# Mutating a minibinder against an Ensifer tetratricopeptide repeat protein

The target was a tetratricopeptide repeat protein from Ensifer, possibly just one domain of it: MAEDNGRAAKFYRLAADRGNVDAMVNLGLMLENGEGTAKDLPAARAMFRKAANEGDAFAGKKLAELTADETFQTAMLGKTSRIIK

The starting design was this 93-residue minibinder: SELQRYFRLLRRIAEAGMRSDDRKESLVLINEFIKAAKKARKYADELISELLKAMVPLAKDIERQIKEDPEFSPPYGFLALDILLEKIVKASQ

Computed backbone of the complex, before any changes:
Amino acid sequence: MAEDNGRAAKFYRLAADRGNVDAMVNLGLMLENGEGTAKDLPAARAMFRKAANEGDAFAGKKLAELTADETFQTAMLGKTSRIIK
Amino acid sequence: SELQRYFRLLRRIAEAGMRSDDRKESLVLINEFIKAAKKARKYADELISELLKAMVPLAKDIERQIKEDPEFSPPYGFLALDILLEKIVKASQ
């Protein structure tokens, strides 16, 4: 199962590099969740941005969600850090 | 409350931006969003004011992308702002 995910991530990477939009989306989801590869939200956003630029509405929605969540979490952590000082 | 009126205004601007297919209109809307977000801070407690403050750099980056990147789709920028606004509204409750 873990090896199957790792192999899937490698194949999606190759296909995404060739412009396959579905592969960009699938790789983005795997990066978001840490499936078959280390979890990497910046890389997930990059894949979703590529797919959104090709017109994929699901990827555009994912990009917006991840961007909003990062902005909110960063602002919340910054407030907490100032309190702890 | 004044804060609730600004939340409704910000929501209306973001929703209009999500529906727009005119980049000139998108630039007007993003600038209105930035102005309203800054003004809303005056009526917010410290936490909500900091969250509204955080919206401003995101909205300015969206403005830059609308101006500079013809492949950027402005409705997805406004969607990000709408999602962030919903998180802020929930935090205010």

The site was mostly helical, running roughly from target R49 to K79. Small residues such as G60, A64 and A68 lay alongside hydrophobic F72 and M76, with charged side chains scattered around them. The binder met this surface with helices 3 and 4 and the loop between them.

All structures and binding effects here came from computer modelling, and none was measured. Each mutant was built on the best design so far, called the reference, and compared with it.

## R12→E/P75→E/L79→E

This mutant's affinity was estimated to be lower than the starting design's. Binder L79, on helix 4, had rested against target K61 and A64. Glutamate kept both contacts and added a salt bridge to K61. Positions 12 and 75 had no steady target contact before or after, so the contacts did not explain the drop, and no single mutation could be blamed.

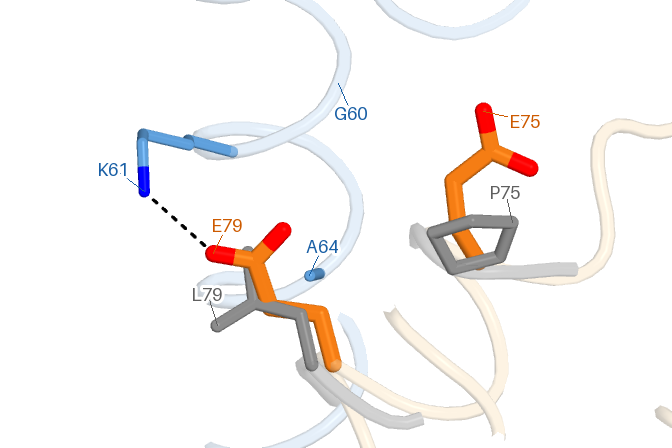
L79→E and P75→E near target G60, K61 and A64, with old side chains in gray, new ones in orange and target residues in blue. Only one of the repeated predictions is pictured each time, with dashes for its possible hydrogen bonds; the text counts only contacts that most of the models share.

## A54→L

The predicted grip on the target was far looser than before. Binder A54, on helix 3, had only grazed target T71 and A75. Leucine pressed against A75, while binder L84 lost target A68 and binder E46 stopped nestling against target K79. The larger side chain probably propped the helices apart.

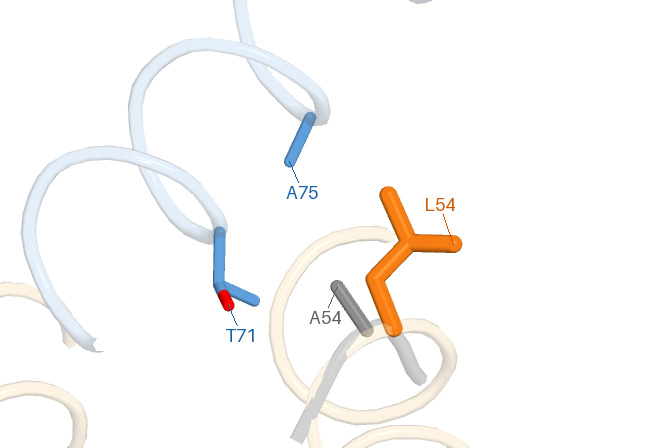
A54→L beside target T71 and A75.

## E46→T

Following this mutation, modelled binding was essentially unaltered. Binder E46, on helix 3, had formed a salt bridge with target K79. Threonine still touched the lysine but could not pair with its charge, suggesting that this peripheral bridge contributed little.

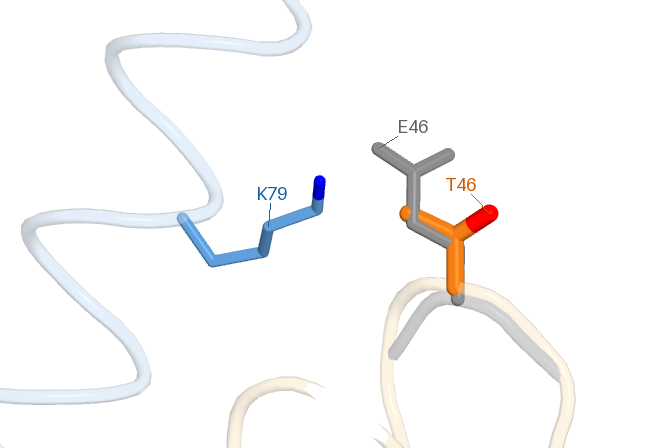
E46→T beside target K79.

## L51→P/E63→R/L79→E

Predicted binding held with these mutations. Proline usually strains a helix, yet in helix 3 it retained leucine's contacts with target F72, A75 and M76. Binder E79 again bridged to target K61, and position 63 stayed off the interface. Binder E50 picked up target A75 and I88 picked up target F72, while E46 lost target K79 and L47 lost target M76. These changes may have offset one another.

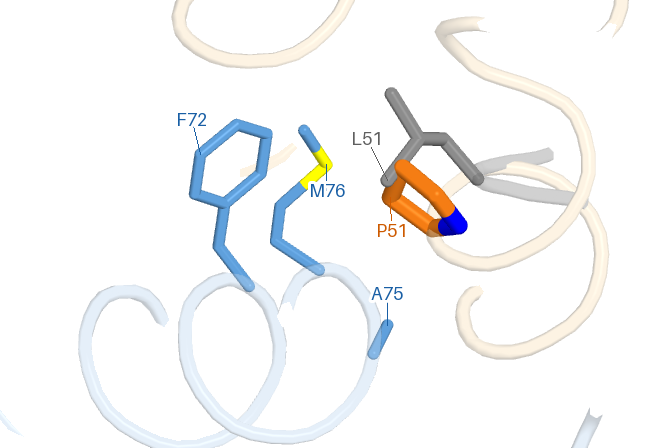
L51→P facing target F72, A75 and M76.

## E46→K/A80→W/I83→V

The computed binding outlook was strongly negative, and the mutant could not be placed reliably on the target. On helix 4, binder A80 had sat against target A64 and T67, and I83 against target A64, E65 and A68. Tryptophan may have been too large for that close fit. Valine also shortened the side chain at 83, and lysine at 46 risked repelling target K79.

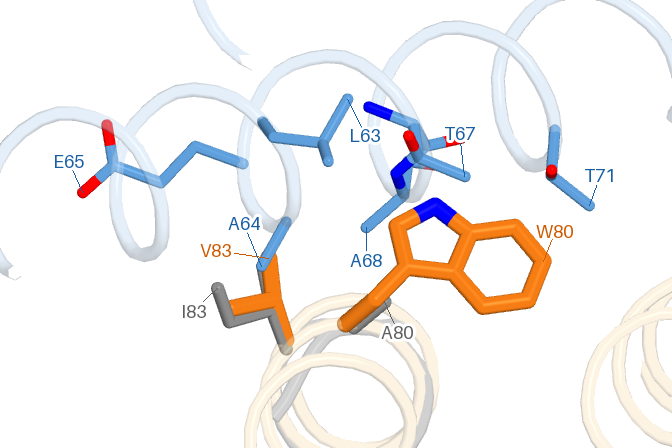
A80→W and I83→V laid onto the earlier design's pose, near target A64, E65, T67 and A68.

## E46→R/L51→K/L84→G

Affinity was estimated to be far below the reference's, with no dependable binding arrangement. Binder L51 and L84 had flanked target F72 from helices 3 and 4. Lysine brought charge to that hydrophobic patch, glycine removed a side chain, and arginine reversed the charge near target K79. Any of these could have contributed.

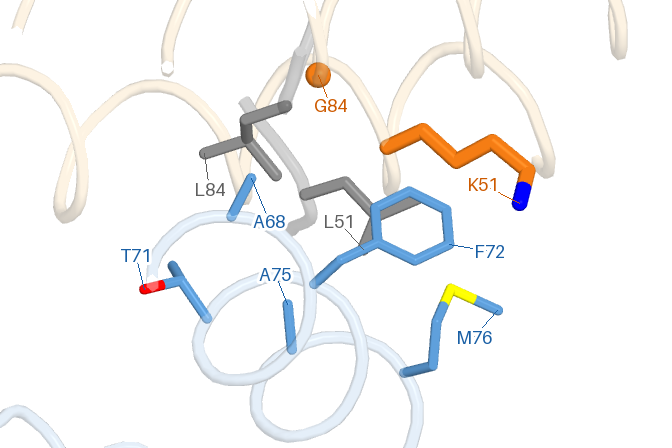
L51→K and L84→G near target A68, T71, F72, A75 and M76.

## Y76→W/A80→G/K87→R

The expected grip was much looser, and the model settled on no convincing complex. Along helix 4, binder Y76 had contacted target A52 and G60, while K87 had lain against target F72 and formed a salt bridge with target D69. Those two swaps preserved chemical character but changed shape. Glycine at 80 removed the methyl group facing target A64 and may also have weakened the helix.

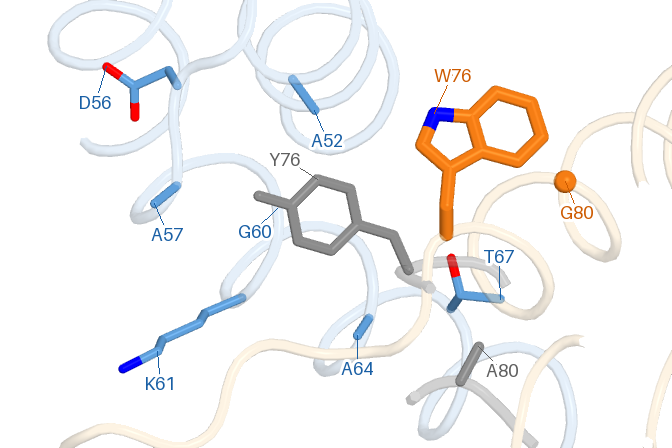
Y76→W and A80→G near target A52, G60, A64 and T67.

## E50→Q

Following this mutation, predicted binding stayed about the same. Neutralizing binder E50 on helix 3 removed its salt bridge with target R82, and binder L84 also lost target A68. The bridge appeared dispensable, perhaps because water competes well for exposed charges.

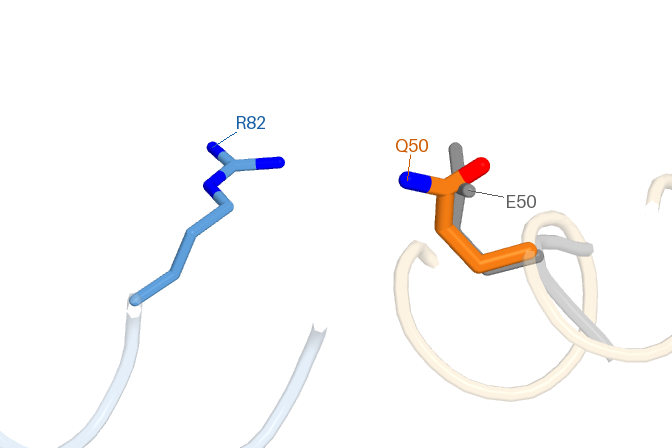
E50→Q near target R82.

## E71→K

Modelled binding improved with this mutation. Binder E71, in the loop, had touched target N53. Lysine kept that contact and added a salt bridge with target E54. Replacing a negative charge with a positive one near an acidic residue was the likely benefit. This mutant became the reference.

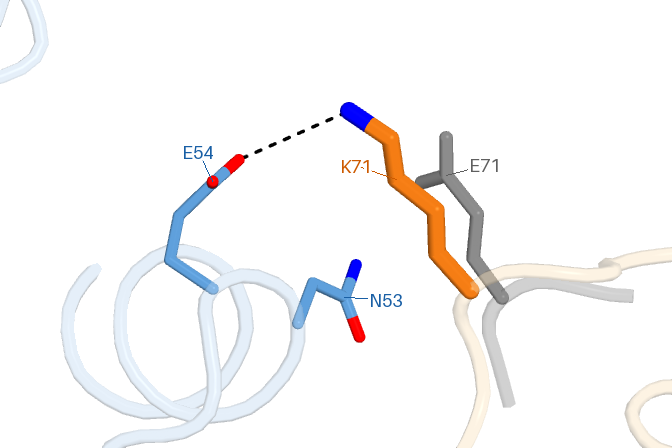
E71→K beside target N53 and E54.

## A54→V

The predicted binding outlook was negative against the new reference. Valine contacted target A75 more fully than alanine had, but binder L47 lost target M76, L51 lost target A75 and L58 lost target T67. As with leucine, extra bulk here seemed to unseat other parts of the interface.

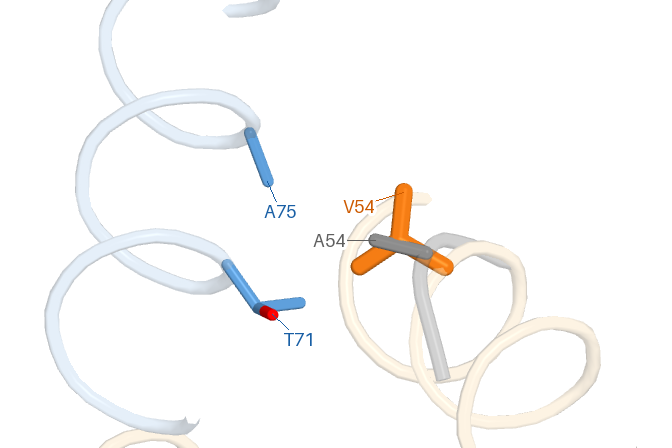
A54→V beside target T71 and A75.

## D61→E

Estimated affinity was close to that of the reference. Neither acid at this position on binder helix 3 contacted the target steadily, so an extra methylene had little to act on.

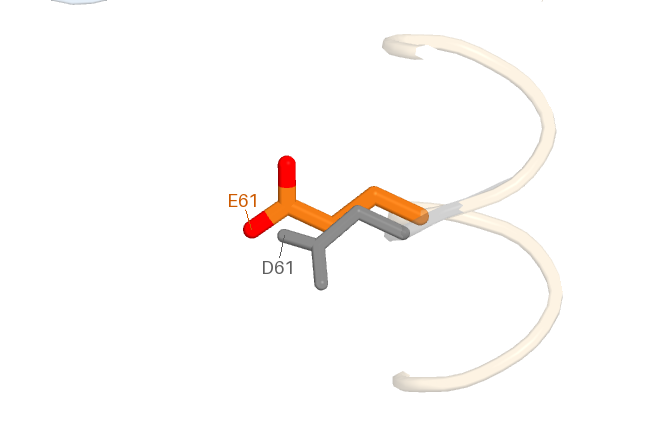
D61→E, with no target residue close enough to be drawn.

## E46→K/L58→E/Y76→W

The computed grip was looser than before. Binder K46 placed a positive charge near target K79, where there had been a salt bridge. On helix 3, position 58 traded leucine's contact with target T67 for a hydrogen bond to target T71. Tryptophan at 76 extended its reach from target G60 to A57 and K61 as well. Binder L47 lost target M76, and E50 lost its bridge to target R82. Repulsion and lost hydrophobic contact plausibly outweighed the additions.

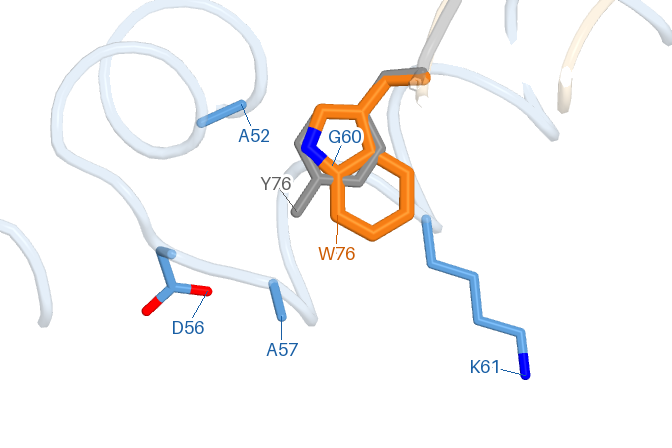
Y76→W near target A57, G60 and K61.

## L51→M

Following this mutation, predicted binding was reduced. Methionine kept leucine's contacts with target F72 and M76 but lost A75. Although still hydrophobic, the longer, more flexible side chain may have fitted the space less well.

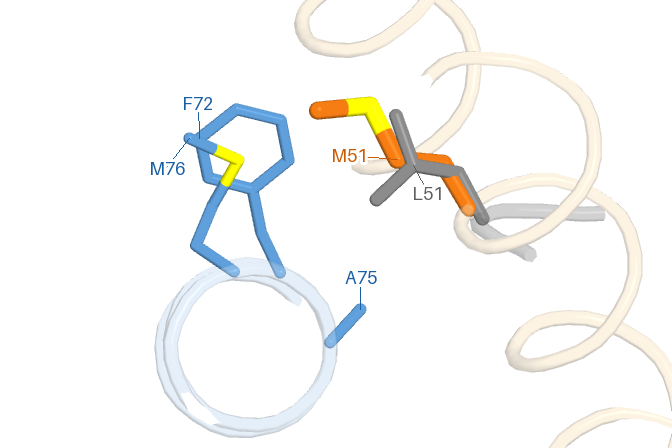
L51→M facing target F72, A75 and M76.

## Q65→D/F72→Y/S73→Q

Expected binding improved with these mutations. Binder Q65, on helix 3, had only brushed target R49, whereas aspartate formed a salt bridge with it. In the loop, binder F72 had skimmed target N53, and tyrosine now leaned against R49. Binder Q73 lightly touched target A52 and N53, where serine had made no steady contact.

Unchanged binder D69 also bridged to R49, and A80 made contact with target T67. Surrounding the arginine with acids and an aromatic ring probably helped, though no mutation was tested alone. All three were carried forward with K71 as the new reference.

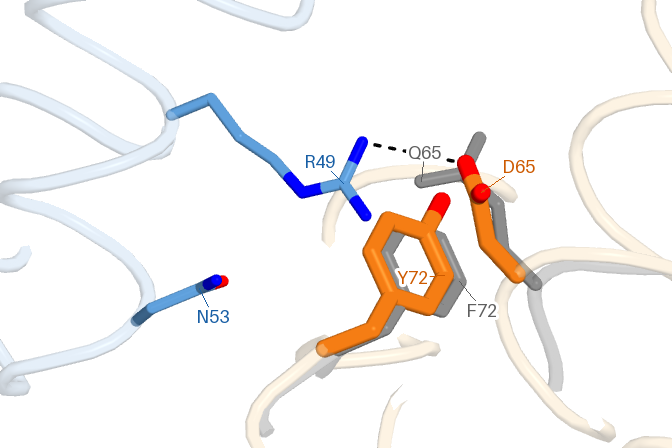
F72→Y and Q65→D near target R49 and N53.

## E46→D/Q73→I/L79→N

The modelled binding outlook was strongly negative. The shorter binder D46 hardly reached target K79, I73 only grazed target A52, and N79 kept target A64 but lost K61. Binder Y76 gained target L63, but the bridges from binder D65 and D69 to target R49, and from binder K71 to target E54, all disappeared. The loop may have shifted, with the responsible mutation unclear.

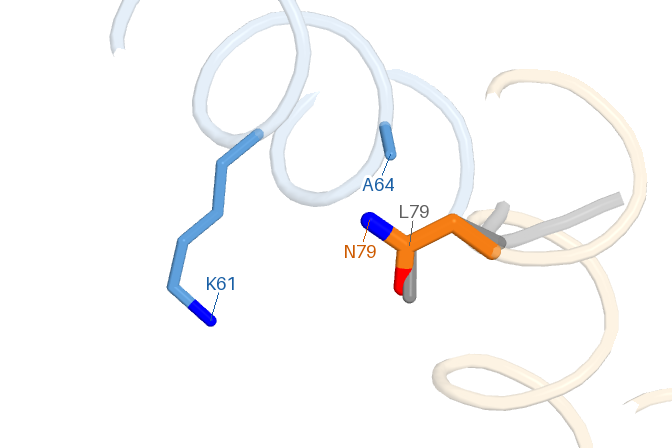
L79→N near target K61 and A64.

## Q73→T/Y76→R/I88→Y

Affinity was estimated to be much lower than the reference's. Arginine at 76 exchanged tyrosine's contact with target G60 for A52 and L63 and hydrogen-bonded to N53, but brought positive charge close to target R49. Binder Y72 lost its contact with R49, T73 had no steady partner, and E46 no longer lay snugly against target K79. Binder Y88, on helix 4, engaged target F72 more fully than isoleucine had. Disturbance around R49 was a plausible cause of the decline.

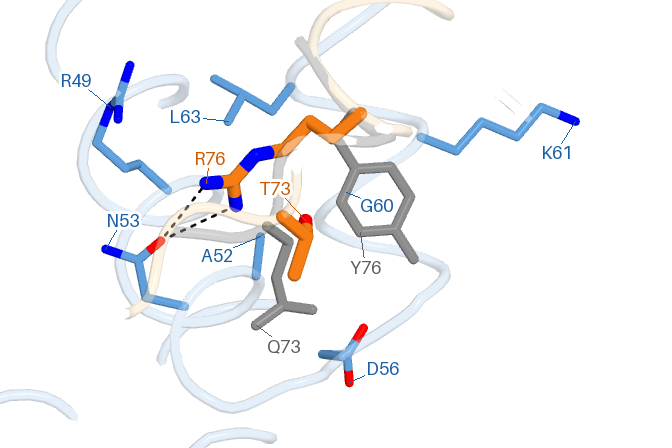
Y76→R and Q73→T near target R49, A52, N53, G60 and L63.

## A54→V/K71→R/L79→F

The predicted grip was far looser than before. Binder R71 preserved lysine's contact with target N53 and its bridge to E54. Binder V54 pressed against target T71 and A75, while F79 kept target K61 but lost A64. Valine had already been unfavorable alone, making it a suspect, though the other mutations may have added to the loss.

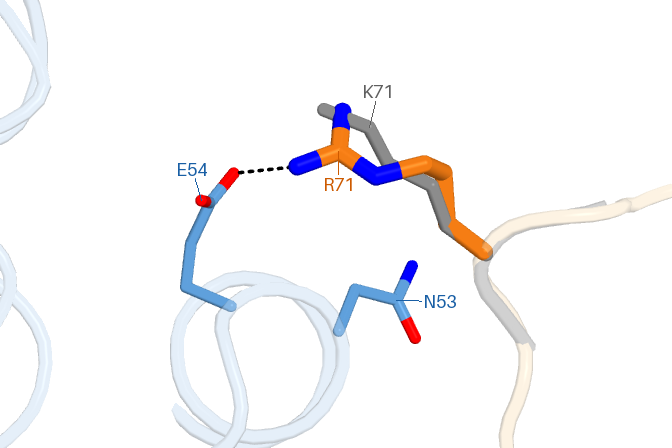
K71→R beside target N53 and E54.

## L58→Y

Following this mutation, computed binding was reduced. Tyrosine on binder helix 3 contacted target T67 just as leucine had. The contacts offered no explanation, although a large, rigid ring may have been harder to accommodate.

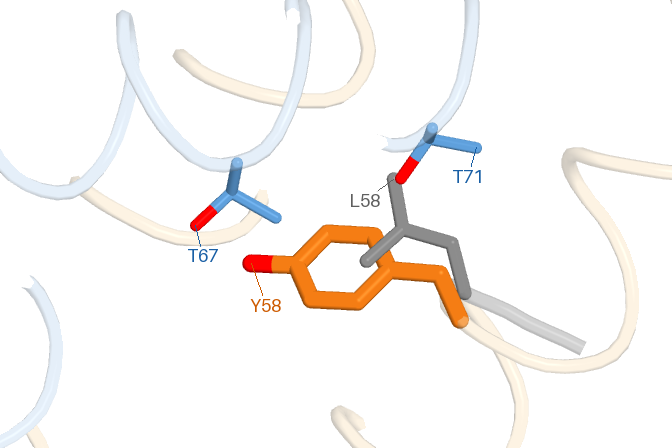
L58→Y near target T67 and T71.

## L51→A

Predicted binding held with this mutation. Alanine lost target F72 and only skimmed A75 and M76, and binder E46 let go of target K79. Binder I88 came into fuller contact with target F72, possibly compensating. Together with the proline and methionine mutants, this suggested that position 51 tolerated shorter side chains better than longer ones. The reference kept its leucine.

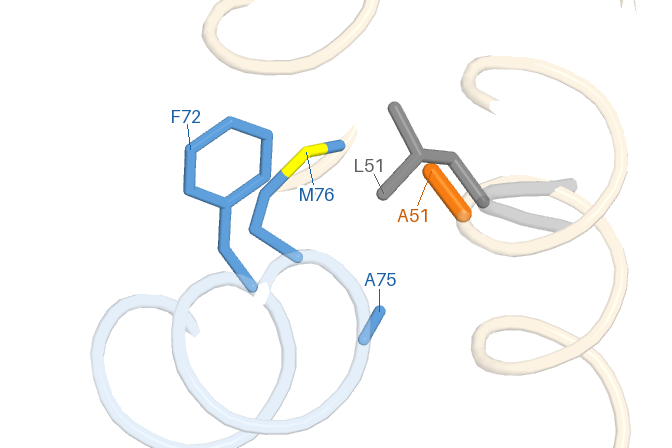
L51→A facing target F72, A75 and M76.

## The best design and what this target wants

The best design carried Q65→D/E71→K/F72→Y/S73→Q. It was predicted to bind far better than the starting design, with a confidently modelled interface.

Its sequence was: SELQRYFRLLRRIAEAGMRSDDRKESLVLINEFIKAAKKARKYADELISELLKAMVPLAKDIERDIKEDPKYQPPYGFLALDILLEKIVKASQ

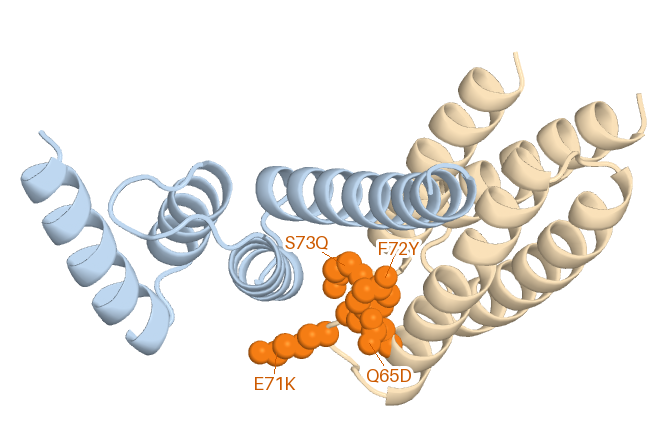
The whole final complex, with the target in pale blue, the binder in pale orange and side chains that differ from the start as orange spheres.

The predictions favored a close-fitting, largely hydrophobic face. Binder L47, L51, L84 and A91 covered the region around target F72 and M76. Binder L58, L79, A80 and I83 lay along target K61 to A68, with Y76 over target G60 and K87 paired with target D69. Evidence for keeping the helix 4 residues came only from combined mutations, so their individual importance remained uncertain.

The predicted gains came from in and around the loop. They favored lysine at binder 71 for target E54, and acids at binder 65 and 69 with tyrosine at 72 for target R49, accompanied by glutamine at 73. At the opposite end, the salt bridges to target K79 and R82 each appeared expendable.

The clearest things to avoid were side chains larger than alanine at binder 54, methionine at 51 and tyrosine at 58. With less certainty, the predictions also disfavored glycine or tryptophan at binder 80, glycine at 84, and positive charges facing target R49 or K79.